Biochemist: The target is an HTH MarR-type domain-containing protein from Pseudomonadota, and the binder is a nanobody.

Target sequence: MHGDDSNGIDYSMLQSRLGYKLRRAQMVYFDVFFEACAQEGITPGLFSILAIIYHNPGLTQTAVSVALDVDRSAMVAAIDKLEGMEVVERRKSKNDRRSYALYLTEQGKAFTERLNRKVVAGEEAFTTFMKDGEKEWLLDLLDRIIRARRDG

Starting nanobody: QVQLQESGGGLVQAGGSLRLSCTTSGRTSSIYLLSWFRQAPGEEREFVGAIYRRSGRAYYADSVKGRFTISRDNAKNTFYLQMNSLKTEDTAVYYCAAITIEDGNILKSDLYWGQGTQVTVSS

Predicted starting complex, target first:
Amino acid sequence: MHGDDSNGIDYSMLQSRLGYKLRRAQMVYFDVFFEACAQEGITPGLFSILAIIYHNPGLTQTAVSVALDVDRSAMVAAIDKLEGMEVVERRKSKNDRRSYALYLTEQGKAFTERLNRKVVAGEEAFTTFMKDGEKEWLLDLLDRIIRARRDG
Amino acid sequence: QVQLQESGGGLVQAGGSLRLSCTTSGRTSSIYLLSWFRQAPGEEREFVGAIYRRSGRAYYADSVKGRFTISRDNAKNTFYLQMNSLKTEDTAVYYCAAITIEDGNILKSDLYWGQGTQVTVSS
């Protein structure tokens, strides 16, 4: 037996590499998200924008773009779509007439909360193989990996 | 950047079968997932099923499991919805929708819709 026996391919050089495992795990979580939100007809990118605005009402489009590492033109298109869905609104700032602040509508708050409940339930259903504490431990390790490069 | 065109809708008797097609064009390699939705008059749009472009794995709403099958032909950039054992409650406008992902980044995702095709199941 050489590496992973499930398809006869020898993955020995890859299977102990963090980068390989992280990429494969990320692909699984794409599927988990899409399946959890199947009824909603929404993208993970749009959900992430809603989630940021939900906890940070009044951010500019630029601030949201920076927070999610999404280029500005893609962010404008995404916000236009969310505004057309009546879940996000732009309000002109009293203190800066050249910028718009982003808020969820009441409909948008309810929608974001519903999406979040589905995401949480989907993750819980998927991770039943984890023992108590393992999820929290994994999140801590992932956070440390992310911060090691950002903090220097 | 992705365009979707449904075809194959029509009138069919209960118990019958129909196959819908969703032809994709543009940057079709960016398509991660192709979904089918349906909407009856006065109802909200309902998820029917989806297929992952690369793996071909599909999943379905409970209401259609065992009766509907989704498949794809990547060479023709076309996705199919095979509907068997049709019921009058399957009457709806059927839409295909494509989710694209750029650079493997879930945050760089987008959603494209087709125009819909009518399916009518008579008793």

What is the site like?

Structural biologist: It is mostly helical. The target's F30, F33, F34 and A38 form a nonpolar patch beside acidic D31 and E35, and a short loop leads on to P44 and G45. All structures and outcomes here are computed, so experiments might tell a different story. Numbering is sequential along each chain, without an antibody scheme.

Biochemist: The starting design is our incumbent, the best so far. What does Y to W at position 32 do?

Structural biologist: Predicted binding is weaker. In CDR1, Y32 rests against the target's F30 and F34 and hydrogen bonds to D31 and the M27 backbone. Tryptophan is bulkier and lacks the hydroxyl, but this design cannot be placed reliably, so the cause is uncertain.

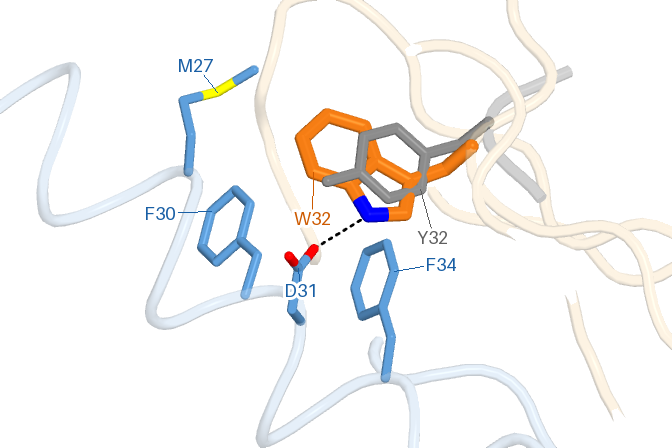
Y to W at position 32, with the old side chain gray, the new one orange and target M27, F30, D31 and F34 blue. Only one of the repeated predictions is pictured each time, with dashes for its possible hydrogen bonds; the description keeps to bonds found in a majority of the models.

Biochemist: What about R to Y at position 57 with N to Y at position 105?

Structural biologist: That design is expected to be a much weaker binder. R57 in CDR2 forms salt bridges with target D31 and E35, while N105 in CDR3 only grazes target F30. No dependable pose emerges. Losing a positive charge beside two acids may hurt, but neither change is isolated.

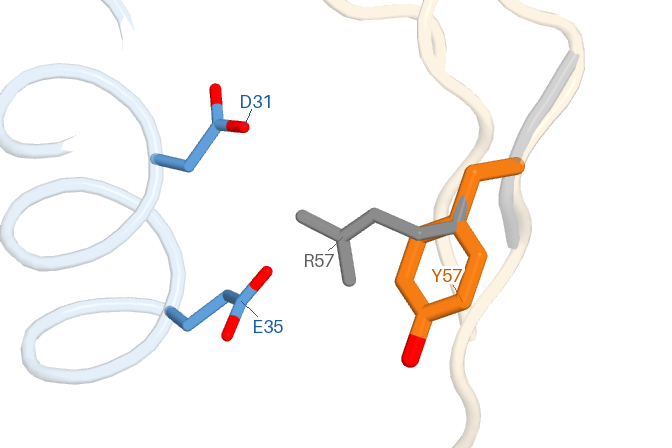
R to Y at position 57 near target D31 and E35, with the variant laid onto the earlier pose.

Biochemist: And I to H at position 106?

Structural biologist: The change is predicted to be deleterious. I106 in CDR3 lies against target F30 and P44. Histidine's placement is uncertain, but its polar ring plausibly suits those nonpolar neighbors less well.

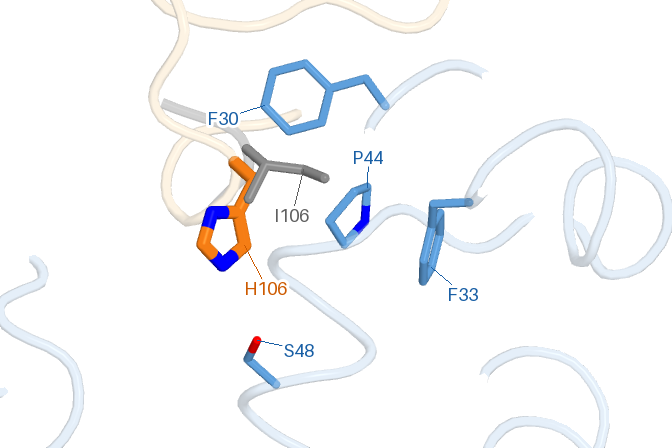
I to H at position 106, with target F30, F33, P44 and S48.

Biochemist: How about Y to M at position 32 plus L to R at position 111?

Structural biologist: Predicted binding is far weaker, with no trustworthy arrangement of the complex. Methionine removes Y32's ring and hydroxyl. Arginine puts a positive charge where CDR3's L111 touches target G41 and makes a backbone hydrogen bond to target K81, itself positive. Either could be costly.

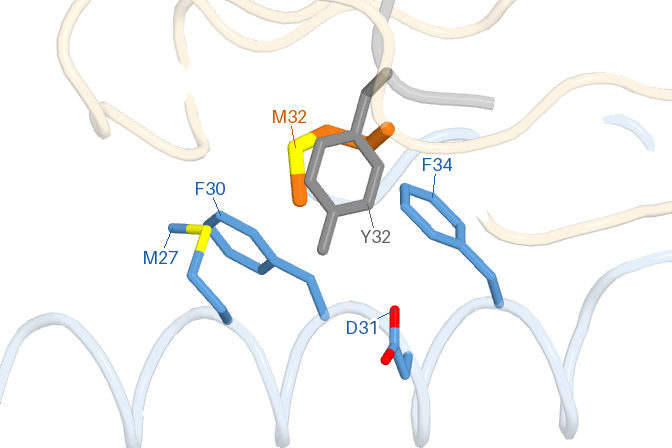
Y to M at position 32, with target M27, F30, D31 and F34.

Biochemist: What happens with Y to F at position 52 and Y to F at position 59?

Structural biologist: This design is predicted to bind more tightly and becomes the incumbent. Both changes remove CDR2 hydroxyls. Position 52 gives up hydrogen bonds to target E35 and the D31 backbone but stays against D31, while position 59 keeps target E35 and adds Q39. The binder's L33 and I99 now reach target A38, and I106 reaches target F33, although R57 loses its bridge to D31. Broader packing may outweigh the lost polar contacts.

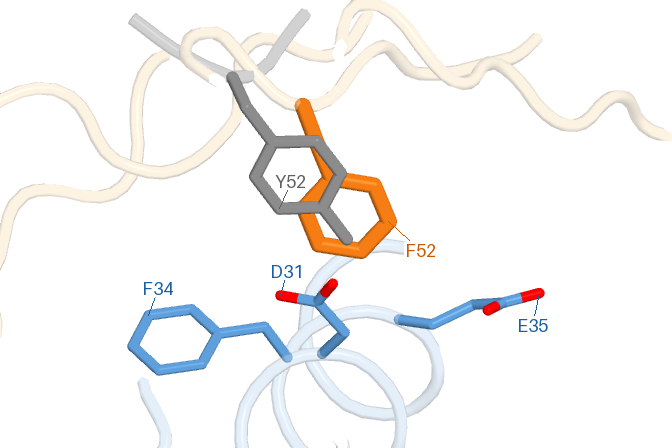
Y to F at position 52, with target D31, F34 and E35.

Biochemist: From there, what about Y to L at position 32 with I to Y at position 106?

Structural biologist: It is predicted to bind more weakly. L32 retains target F34 but loses both packing and a hydrogen bond with D31. Y106 keeps isoleucine's contacts, including a backbone hydrogen bond with target G45, and adds P44. Elsewhere, binder L33 leaves target F34, L107 leaves target V70, and D110 loses its salt bridge to target K81. The losses seem to dominate.

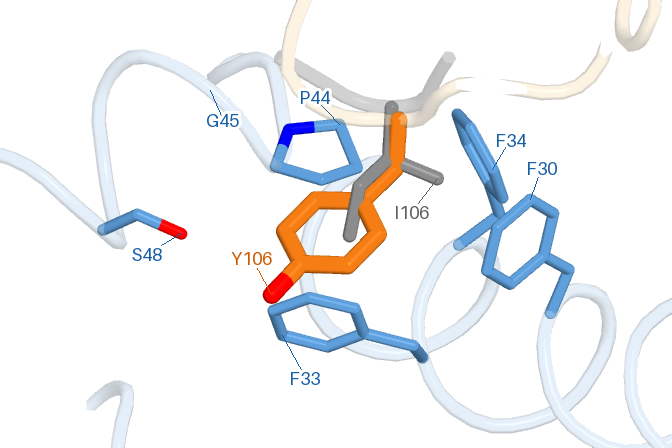
I to Y at position 106, with target F30, F33, F34, P44 and G45.

Biochemist: And F to R at position 59 together with I to L at position 99?

Structural biologist: The pair is predicted to be strongly deleterious. F59 lies along target E35 and Q39, and I99 in CDR3 covers target F34 and A38. Removing the ring or moving the aliphatic branch could spoil that fit, though the new pose is too uncertain to tell.

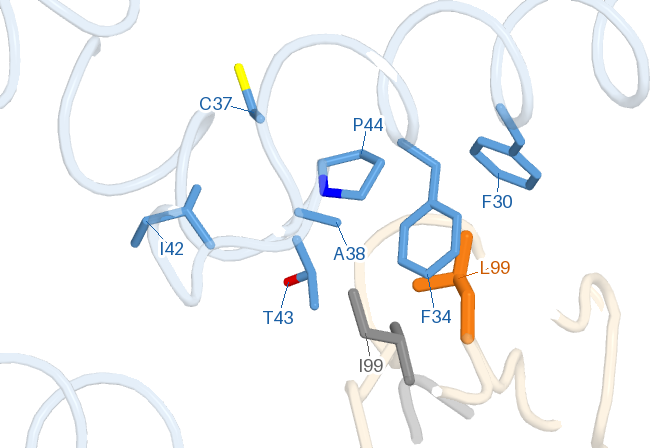
I to L at position 99, with target F34, A38, T43 and their neighbors.

Biochemist: What of F to N at position 59 with I to Y at position 106?

Structural biologist: Predicted binding is much weaker, and the complex has no reliable geometry. Asparagine offers less surface to target E35 and Q39, while tyrosine adds bulk beside target F30, F33 and F34. Both designs containing Y106 fare worse, but each carries another change.

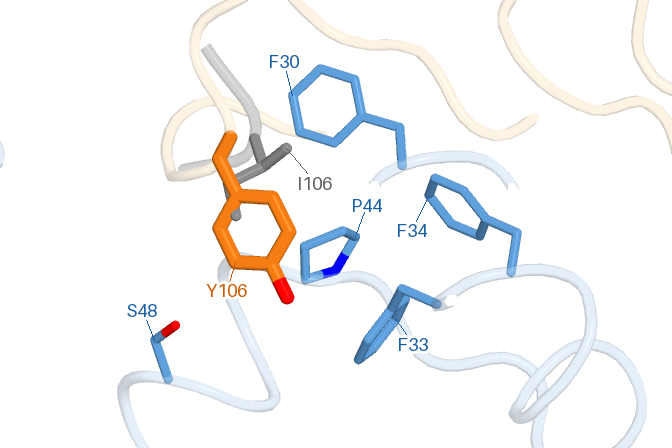
I to Y at position 106, with target F30, F33, F34, P44 and S48.

Biochemist: How do S to V at position 35 and I to L at position 101 fare?

Structural biologist: Together they are predicted to be beneficial, and both enter the incumbent. In CDR1, S35 hardly reaches target A38, whereas V35 sits against it, a natural match of nonpolar groups. In CDR3, L101 keeps isoleucine's contacts with target F30 and F34. The gain comes despite binder L33 leaving A38 and I106 leaving F34.

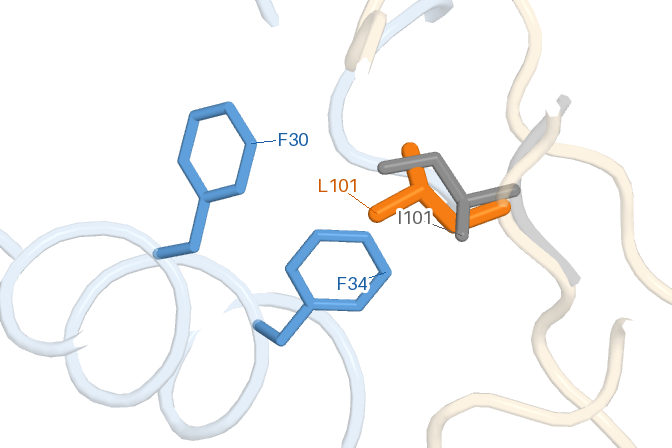
I to L at position 101, with target F30 and F34.

Biochemist: What does L to V at position 107 do?

Structural biologist: The result is expected to be a far weaker binder. L107 in CDR3 spans target L68 and V70. Valine keeps V70 and picks up A74 but loses L68. Despite some gains elsewhere, binder V35 and framework F47 lose target A38, and framework F37 loses target G41. Leucine's extra length probably helps seat the wider interface.

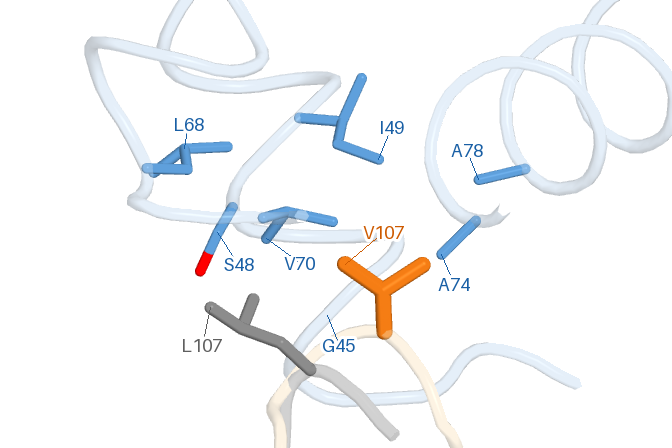
L to V at position 107, with target L68, V70, A74 and nearby residues.

Biochemist: And F to Y at position 59?

Structural biologist: That is predicted to be neutral, so the incumbent keeps F59. Either ring lies against target E35, and tyrosine adds a hydrogen bond to its backbone. That bond may only repay the cost of taking the hydroxyl out of water.

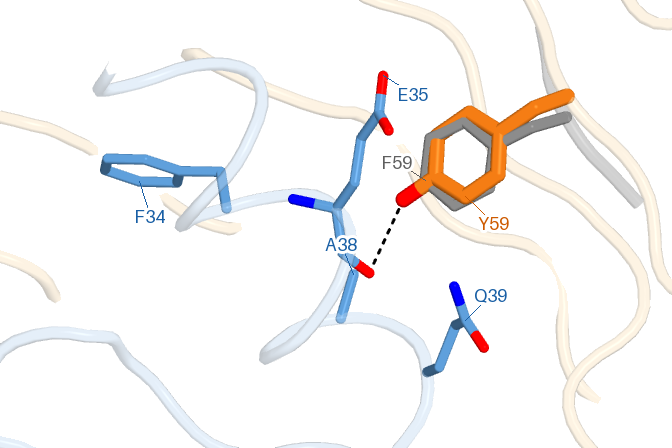
F to Y at position 59, with target F34, E35, A38 and Q39.

Biochemist: What about Y to W at position 32 with G to S at position 104?

Structural biologist: This design is predicted to bind more weakly. W32 preserves the contact with target F34 and the hydrogen bond to D31, adding M27 and F30. In CDR3, G104 skims target F30, and serine also brushes R23 and Q26. These contacts do not explain the decline, though W32 is unfavorable in the starting design too.

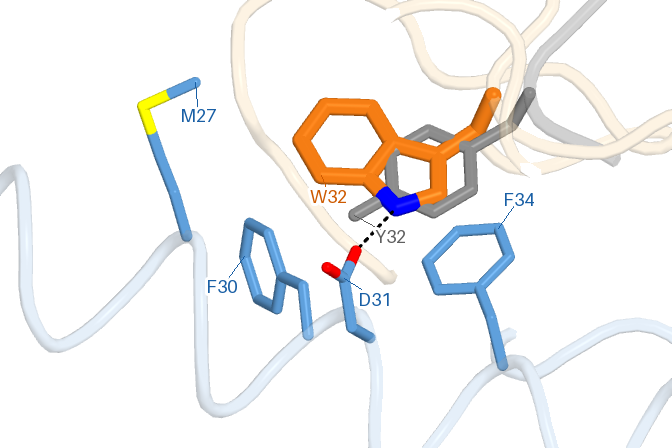
Y to W at position 32, with target M27, F30, D31 and F34.

Biochemist: How about G to V at position 104 plus S to Y at position 109?

Structural biologist: Predicted binding is far weaker. V104 stays peripheral. S109 in CDR3 hydrogen bonds to the target's G45 backbone, whereas tyrosine bonds to the G41 backbone and presses against T43, L46 and K81. The nanobody shifts, gaining some contacts but pulling V35 and I99 off target A38 and F37 off target G41. Perhaps the original pose cannot accommodate the added bulk.

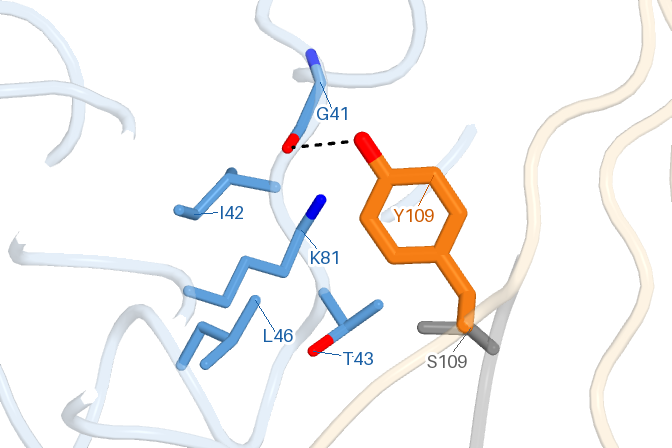
S to Y at position 109 near target G41, T43, L46 and K81, with the old binder laid onto the new pose.

Biochemist: And G to W at position 104 with S to I at position 109?

Structural biologist: They are predicted to be strongly deleterious. Isoleucine has no hydroxyl to offer target G45, and tryptophan replaces a flexible glycine near target F30. Without a credible pose, or either change alone, their effects cannot be separated.

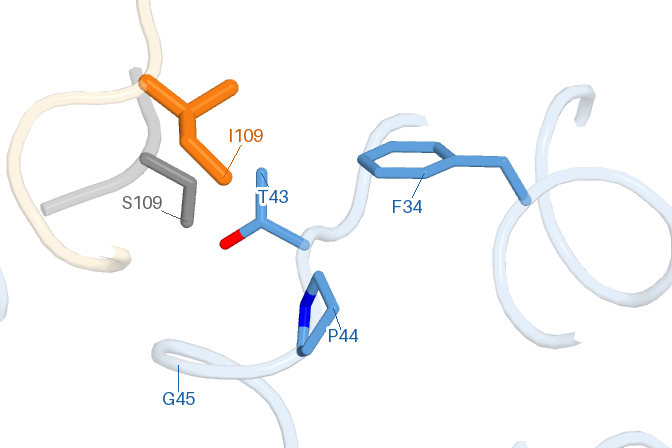
S to I at position 109, with target F34, T43, P44 and G45.

Biochemist: What does G to Y at position 104 do alone?

Structural biologist: Predicted binding is about the same, and G104 stays. Tyrosine settles against target M27 and F30, where glycine scarcely makes contact, yet brings no clear benefit. Since a large ring is tolerated here, losing S109 is the likelier problem in the previous two designs.

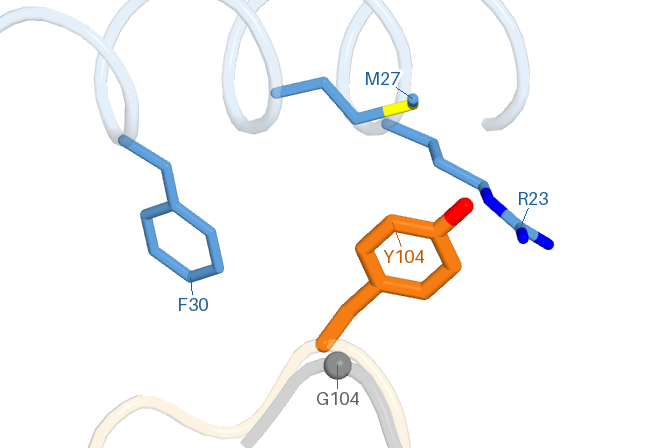
G to Y at position 104, with target R23, M27 and F30.

Biochemist: What about V to S at position 35 with F to Y at position 59?

Structural biologist: That is expected to be a weaker binder. Serine largely gives up valine's contact with target A38, although binder L33 regains it. Y59 touches target E35 and Q39 and bonds to the E35 backbone. Because Y59 alone is neutral, the comparison points to V35 and its nonpolar packing as valuable.

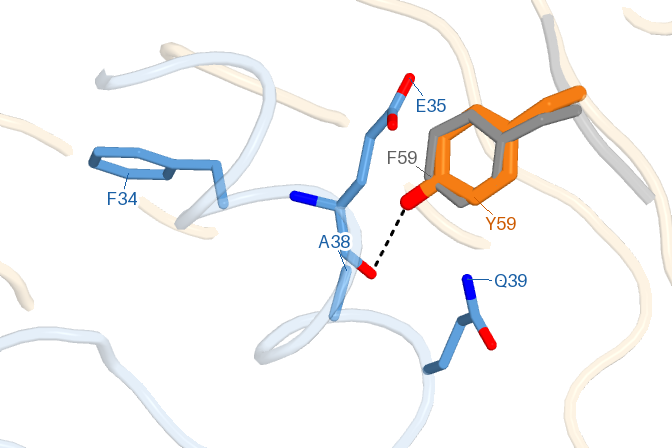
F to Y at position 59, with target F34, E35, A38 and Q39.

Biochemist: And L to I at position 33?

Structural biologist: Predicted binding is stronger, making this the incumbent. At this CDR1 position, leucine touches target F34, while isoleucine spans F34 and A38. Binder F59 also gains target Q39, and I99 gains target T43. Branching nearer the backbone apparently fits this helix face better.

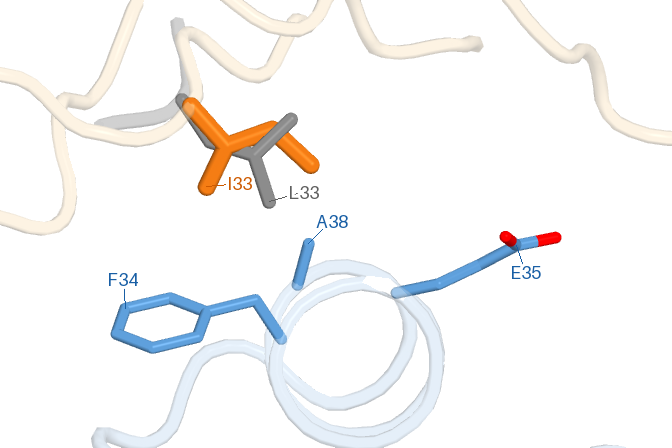
L to I at position 33, with target F34, E35 and A38.

Biochemist: How does I to M at position 33 compare?

Structural biologist: It is predicted to bind more weakly, so I33 stays. Methionine keeps target F34 and A38 and adds E35, and binder S109 gains F34. However, F59 loses target Q39 and I99 loses target T43. A longer, more flexible chain may support the neighboring packing less well.

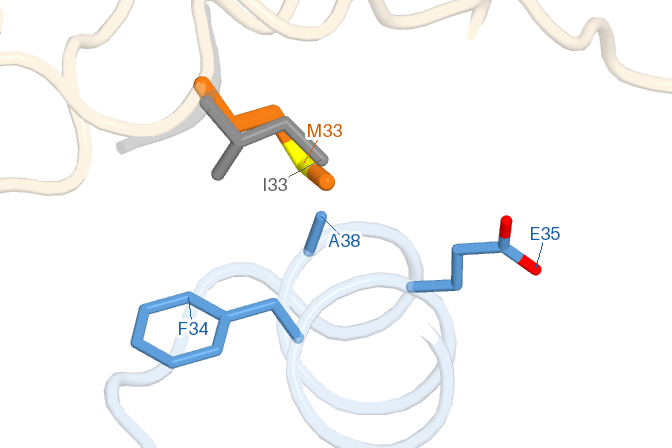
I to M at position 33, with target F34, E35 and A38.

Biochemist: Which design is best overall?

Structural biologist: The one carrying I33, V35, F52, F59 and L101. It is predicted to bind far more tightly than the start, with a confidently modelled interface.

Its sequence: QVQLQESGGGLVQAGGSLRLSCTTSGRTSSIYILVWFRQAPGEEREFVGAIFRRSGRAFYADSVKGRFTISRDNAKNTFYLQMNSLKTEDTAVYYCAAITLEDGNILKSDLYWGQGTQVTVSS

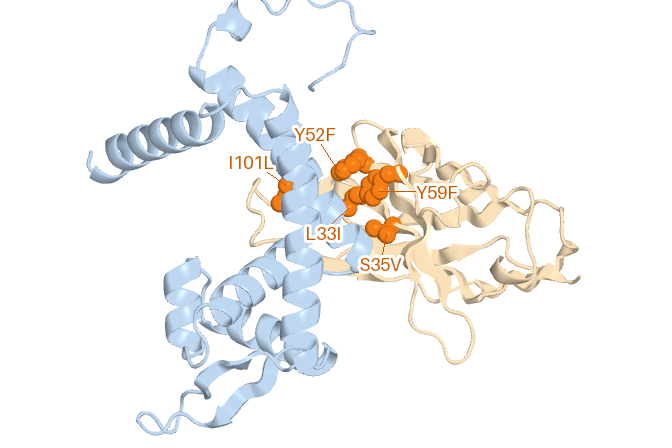
The final complex, with the target pale blue, the binder pale orange and side chains that differ from the start as orange spheres.

Biochemist: What does this target want from a binder?

Structural biologist: The predictions favor closely fitted aliphatic side chains over the target's F30, F33, F34 and A38, supplied by binder I33, V35, I99, L101 and I106, with L107 reaching target L68 and V70. Framework F37 and F47 extend the packing to target G41, A38 and Q39. Along the acidic edge, the favored design has F52 and F59, though tyrosine serves equally at 59. It also keeps selected polar partners: Y32 for target D31, R57 for target E35, and small S109 for the G45 backbone.

They argue against tryptophan at 32, methionine at 33, serine at 35, histidine at 106, valine at 107 and probably bulk at 109. Extra contact, as at 104, need not improve predicted binding. Side-chain shape that keeps the whole interface seated appears to matter more.